# Tuning a minibinder against a small tyrosine phosphatase

A tryptophan, with its broad double ring, sits on a loop at the binding site of our target, a low molecular weight phosphotyrosine protein phosphatase from Pancrustacea. The site also includes a pair of tyrosines and several charged residues.

Target sequence: MSEKKKALFICLGNICRSPIAEAVFLKAIDTAGVADQWEVDSAAIGSWHVGRSPDHRALATMKKHDLPYSNKARQIKKADFEHYDYIFGMDGENIADLKERAPKGDSKAKILLLGDFDPQQPGAIIRDPYYDSGSEGFEQCYVQCVRCCDAFLSKAQKGEI

Starting minibinder, 63 residues long: QVDEELVANLTFKQTIAYVMEFVKKNKKKMSDQEIQEVIDQMQRAWRKKHGDKPTEDDGPPPQ

This is the structural model for those sequences.
Amino acid sequence: MSEKKKALFICLGNICRSPIAEAVFLKAIDTAGVADQWEVDSAAIGSWHVGRSPDHRALATMKKHDLPYSNKARQIKKADFEHYDYIFGMDGENIADLKERAPKGDSKAKILLLGDFDPQQPGAIIRDPYYDSGSEGFEQCYVQCVRCCDAFLSKAQKGEI
Amino acid sequence: QVDEELVANLTFKQTIAYVMEFVKKNKKKMSDQEIQEVIDQMQRAWRKKHGDKPTEDDGPPPQ
């Protein structure tokens, strides 16, 4: 019996993008029948929203797509870099912050841009929709997360990452 | 480009409104990457004046 694979989704505040990514990946591993092989969480670079539920537009988007979600925002900690196999950032600033916070030397975690897995837009970032006046950016984030998470899961299950 | 002097003089709520207006005006003209870079510059300019640490009454930077 192999050890669980562990994925952590990160954005700046853990209330808009990373909750959606977490919920989407949980659905993907359930659909693939491999949920018992994975541990999944999300966290923030900053501490501003610790303990809060996601933005109401993120919650509405997840509900629209039948993604149950009850997690609360937390801040990433150094132990996360030794615990998780994959830590995903949503944009270039997330990646830079993660590399700065990672323990010196090699750690277990692979720090990855989630958008690198998008087969339609390789390398595209997942833009912060917090400042949008409506919900369209949250729907865009959802759609991007589905493509990225499905592609990543396929590669991870084949041992290719 | 980011008007750093303007952002430095904004309150938290004013900063949110300023960035929201920027996104509204530029969403169709700029790529997601370009918009995100400007958002990041505005957040950094605001945090440079007001600090990174959470404060009870200043409110957090937007996400």

Each design adds script-chosen mutations to the current lead, the best binder so far. All structures and binding outcomes here are computational estimates, and none has been measured.

1. With M20V/R44K/P62M, predicted binding stays about level with the start. On the binder's second helix, V20 keeps methionine's contact with target Y131 but not S133. On the third helix, K44 preserves the positive charge and the salt bridge to target E93. In the tail, M62 only grazes the site, where proline lay against target Y130 and Y131. The start remains the lead.

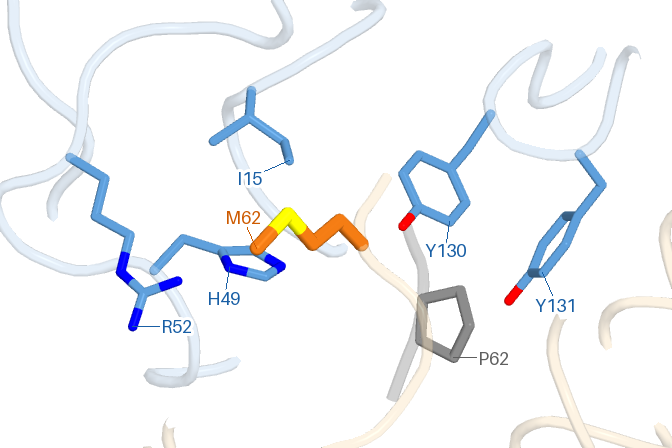
P62M, with the old side chain gray, the new one orange, and target I15, H49, R52, Y130 and Y131 blue. Only one of the repeated predictions is pictured each time, with dashes for its possible hydrogen bonds; the text follows the consensus of the predictions, so the two can differ.

2. For M20Q/Q33D/P54K, the prediction is a loss of affinity. In the lead, M20 touches target Y131, Q33 touches target I125, and P54 brushes target W48. The variant cannot be placed reliably, so its contacts offer no explanation, and it is dropped.

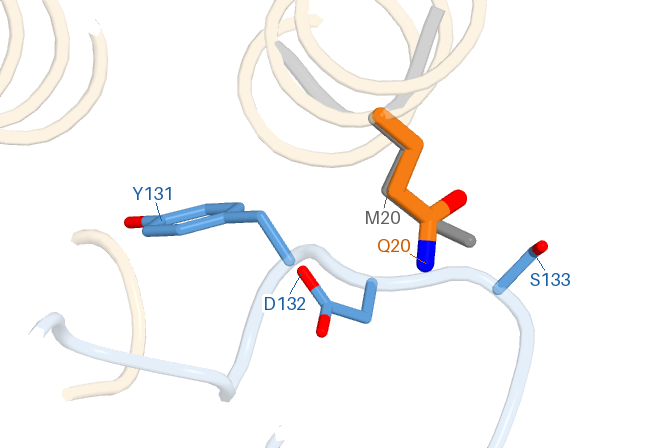
M20Q beside target Y131, D132 and S133.

3. D40N/K53S/P61A comes out better than the current lead in the model. On the third helix, D40 sat near the target's acidic D91 and E93, and neutral asparagine plausibly relieves that repulsion while still touching E93. In the tail, A61 stays against target W48 and gains a backbone hydrogen bond to H49, while S53 makes only glancing contact. No single mutation can take the credit, and all three carry forward.

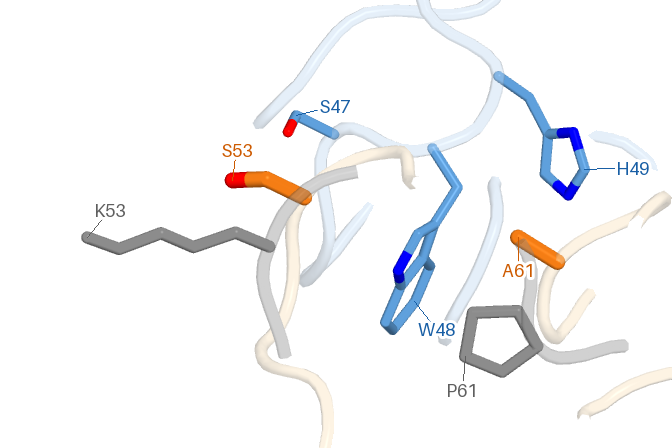
P61A and K53S with target S47, W48 and H49.

4. Here's the deal with I16Y: it is expected to bind about the same. Isoleucine on the second helix touches target Y130, and the larger tyrosine also reaches Y131. The extra contact brings no evident benefit, so I16 stays.

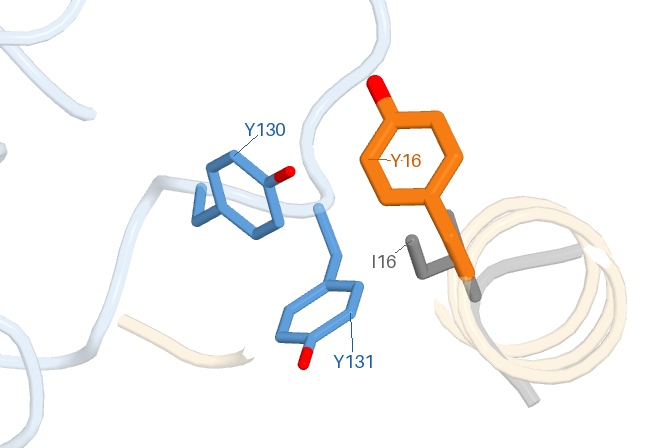
I16Y next to target Y130 and Y131.

5. It would seem that I39S/A61S/Q63Y leaves predicted affinity far lower. In the lead, I39 rests on target Y131, A61 on target W48, and terminal Q63 hydrogen-bonds to target G13 and H49. No dependable pose emerges for the variant. Lost hydrophobic contact or a crowded tail could be responsible, and the lead stands.

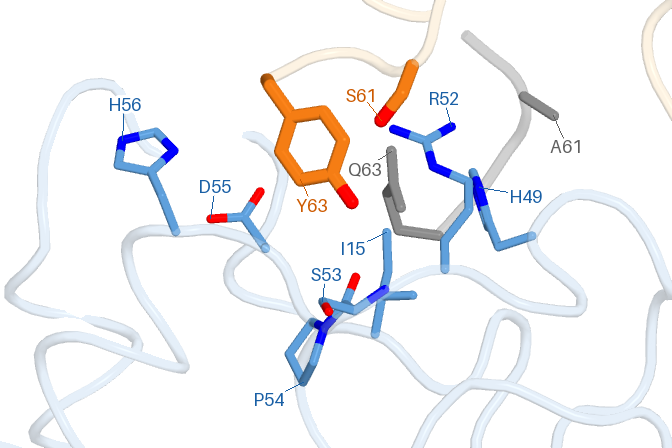
Q63Y and A61S on the earlier pose, with target residues including I15, H49 and R52.

6. D32K/Q36R is predicted to be severely detrimental to binding. Early in the third helix, D32 forms a salt bridge with target R127, while Q36 lies against that arginine and hydrogen-bonds to target D91 and the D128 backbone. Two new positive charges here probably repel R127, though the variant's placement is uncertain. Neither is kept.

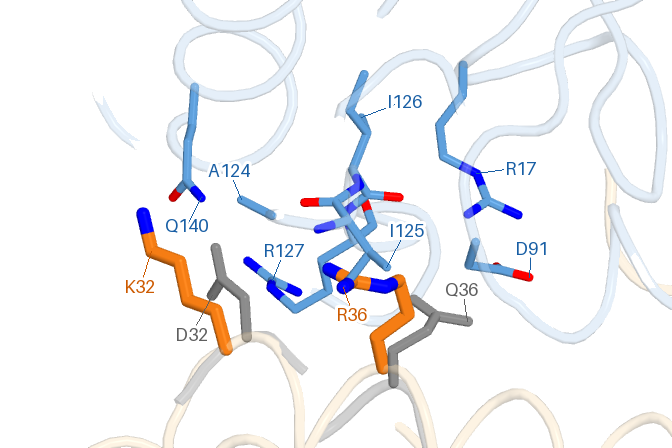
Q36R and D32K on the earlier pose, with target residues including D91, R127 and Q140.

7. With G51I/P54F/P62F, modelled binding deteriorates sharply. In the lead's tail, P54 rests on target W48, which G51 and P62 only skim. Trading glycine and prolines for bulky side chains may upset the tail's shape, but there is no trustworthy structure to check. The lead is unchanged.

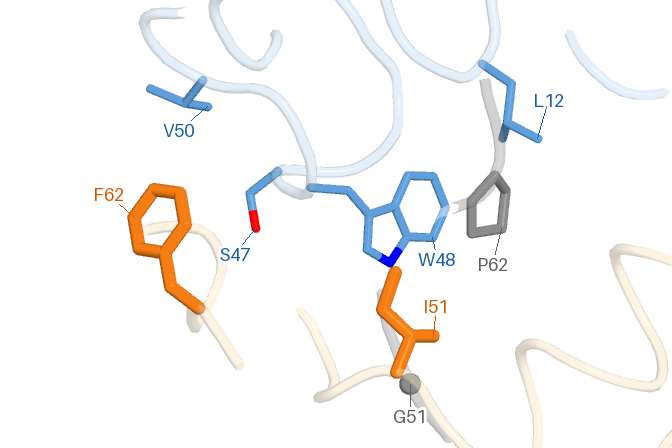
P62F and G51I on the earlier pose, with target L12, S47, W48 and V50.

8. For D32N/I39L/Q43H, the prediction is essentially no change in affinity. N32 replaces the salt bridge to target R127 with a hydrogen bond and loses the link to Q140. L39 still touches target Y131, and H43 keeps glutamine's hydrogen bond to it. These third-helix replacements appear to do similar jobs to the originals, and none is adopted.

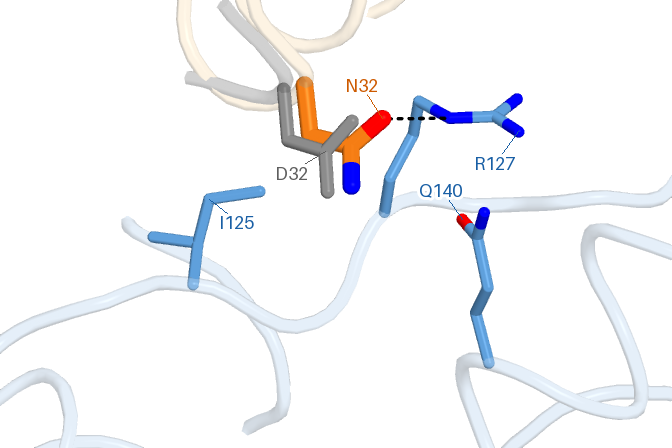
D32N with target I125, R127 and Q140.

9. Q36Y/R44N comes out far worse than the current lead in the model, and is discarded. Tyrosine may be too bulky for glutamine's place between target D91 and D128, and N44 cannot form arginine's salt bridge to target E93. Both explanations are inferences, since the variant finds no convincing pose.

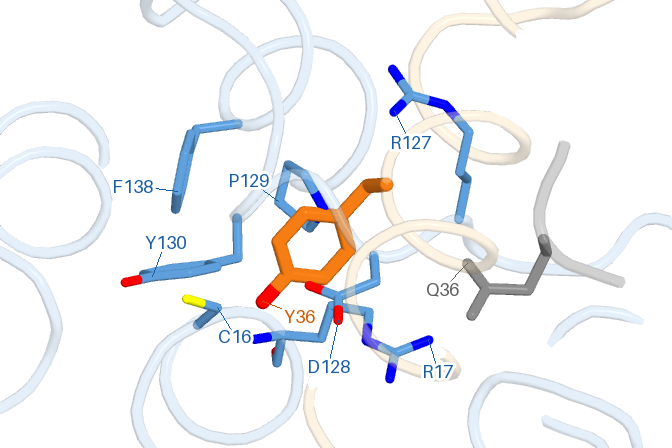
Q36Y on the earlier pose, with target residues including R17, R127 and D128.

10. Q36N on its own is expected to bind worse. Asparagine keeps the hydrogen bonds to target D91 and the D128 backbone but no longer nestles against either residue. Elsewhere, binder R47 loses its salt bridge to target D97. Glutamine's extra methylene seems to give a better fit, and Q36 stays.

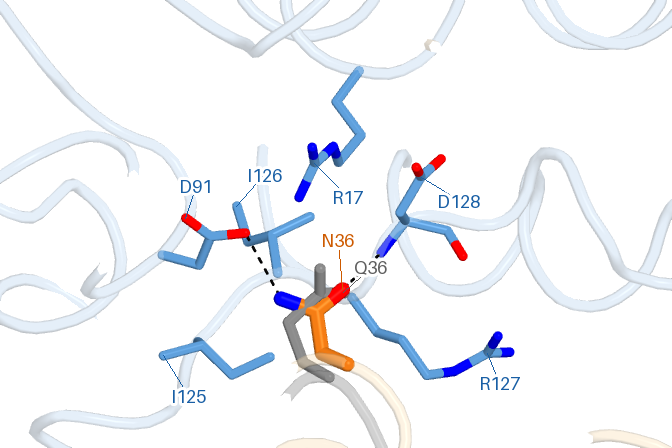
Q36N among target residues including D91, I125, R127 and D128.

11. K27G/D32P/Q43R appears to leave computed affinity lower. G27, on the second helix, gives up the salt bridge to target D132, and P32 loses both the bridge to target R127 and the hydrogen bond to Q140. R43 only brushes target Y131, to which glutamine was hydrogen-bonded. Any of these losses could contribute, and the set is dropped.

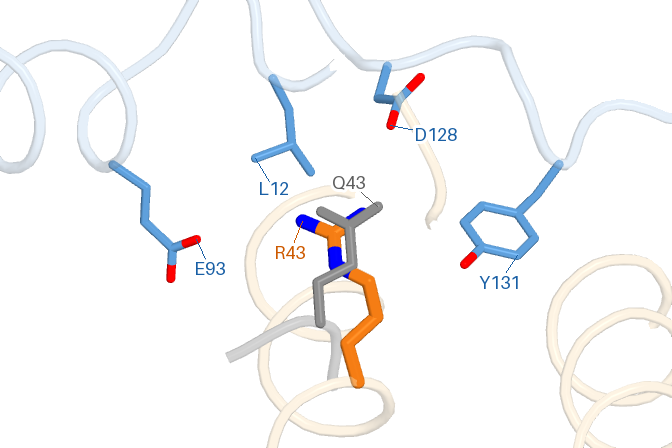
Q43R with target L12, E93, D128 and Y131.

12. M20K is predicted to be beneficial for binding. Both side chains lie against target Y131, so the contacts don't explain the gain. Lysine's charge may suit nearby target D132, although no salt bridge appears. K20 joins the lead.

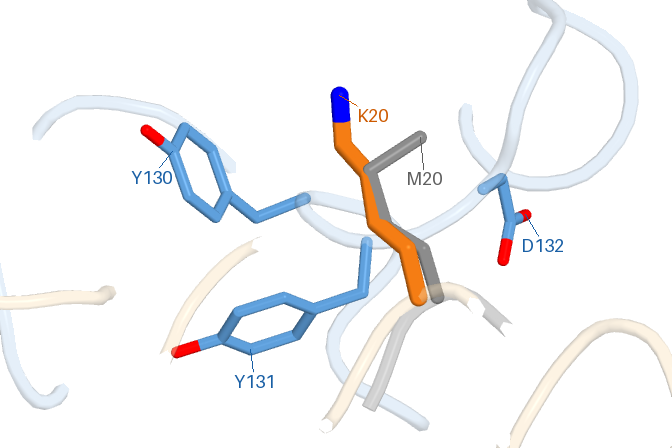
M20K beside target Y130, Y131 and D132.

13. With R44Y/R47W/A61L, modelled binding falls steeply. The lead's two third-helix arginines form salt bridges with target E93 and D97, and A61 touches target W48. Aromatic rings cannot replace that charge pairing, which is a plausible cause, though the variant has no reliable pose and L61 may contribute. The lead holds.

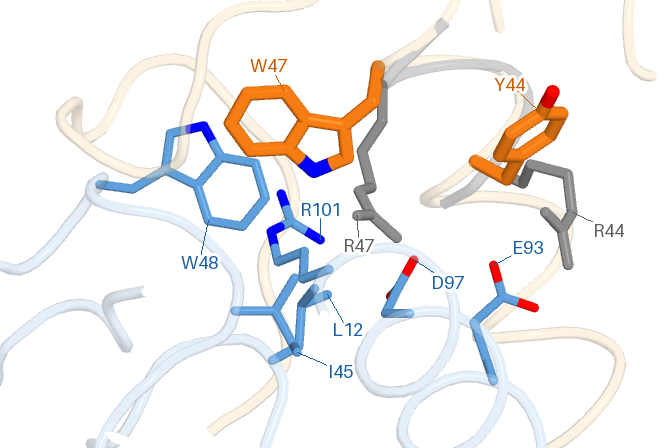
R47W and R44Y on the earlier pose, with target residues including W48, E93 and D97.

14. For V19I/A61P, the prediction is a gain of affinity. On the second helix, I19 keeps valine's contact with target Y131 and may fill the space more fully. Position 61 returns to proline, staying on target W48 but losing the backbone hydrogen bond to H49, so that bond looks dispensable. Both mutations carry forward, their separate effects unknown.

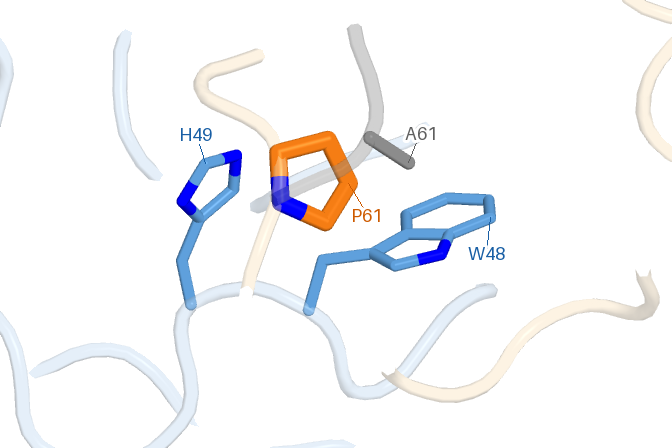
A61P with target W48 and H49.

15. T15V/I16T/Q43R comes out better than the current lead in the model. Binder position 15 has no stable contact before or after, and T16 keeps target Y131 while releasing Y130. R43 trades a hydrogen bond to target Y131 for contact with that side chain and a salt bridge to D128, despite the target's positive R17 nearby. That bridge may help, but it is absent with the same mutation in design 11, so context seems to matter. All three are kept.

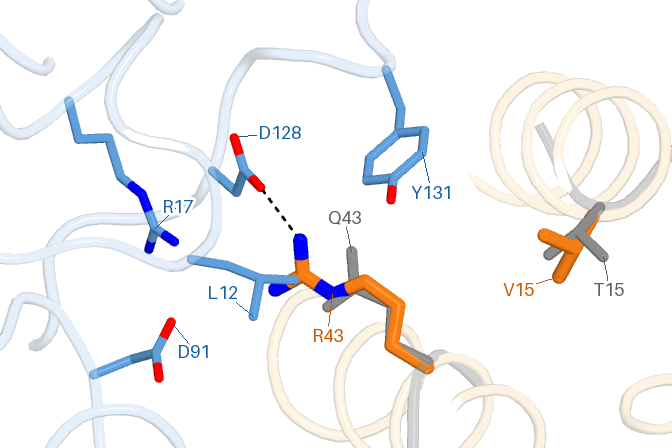
Q43R and T15V with target L12, R17, D91, D128 and Y131.

16. The F12L variant is expected to bind worse. Phenylalanine on the second helix rests against target W48, while the smaller leucine makes no lasting target contact. Binder Q36 also loses its hydrogen bond to target D91. The aromatic ring probably supplies the reach needed to meet the tryptophan, and F12 stays.

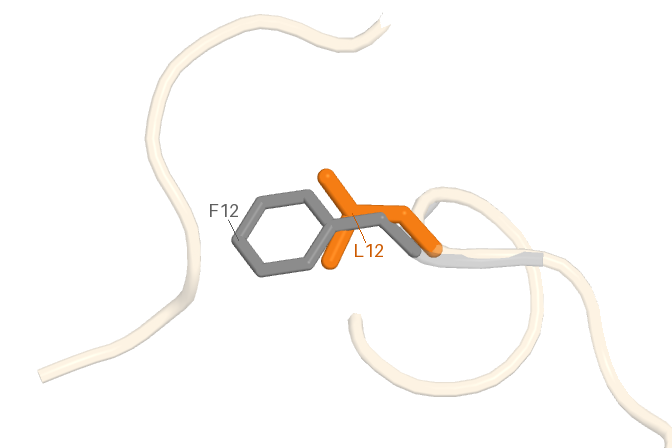
F12L, with the old binder laid onto the new pose.

The best binder overall is design 15, which has a confidently modelled interface and is predicted to bind far better than the start. Its net mutations are T15V/I16T/V19I/M20K/D40N/Q43R/K53S.

Final sequence: QVDEELVANLTFKQVTAYIKEFVKKNKKKMSDQEIQEVINQMRRAWRKKHGDSPTEDDGPPPQ

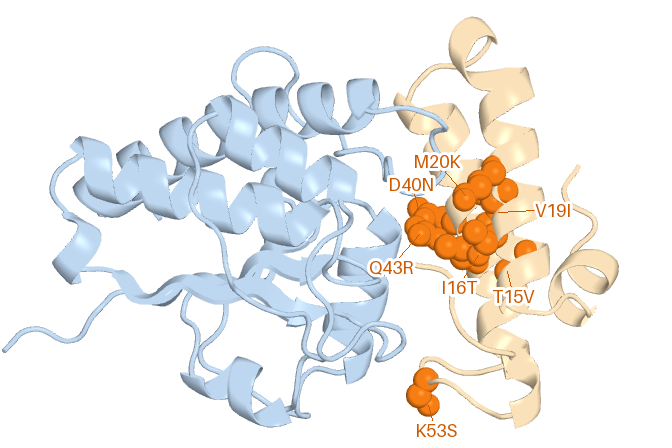
The final complex, with the target pale blue, the binder pale orange, and side chains that differ from the start as orange spheres.

So what does this target want? The predictions favor covering its aromatic residues. Binder T16, I19, K20, I39 and R43 surround target Y131, with lysine preferred over methionine at position 20. Binder F12, W46, R47 and P54 gather around target W48, and position 12 does better with phenylalanine than leucine.

The predictions also favor matching local charge. Binder K27, R43, R44 and R47 pair with target D132, D128, E93 and D97 respectively, while neutral N40 sits beside the acidic patch. Facing target R127, binder position 32 suits aspartate and seems to tolerate asparagine, and position 36 does best with glutamine.

Avoid shortening Q36 or shrinking F12. Judging less directly from combined mutations, also avoid positive charges at binder positions 32 and 36, aromatic replacements at 36, 44 and 47, and bulky substitutions across the tail.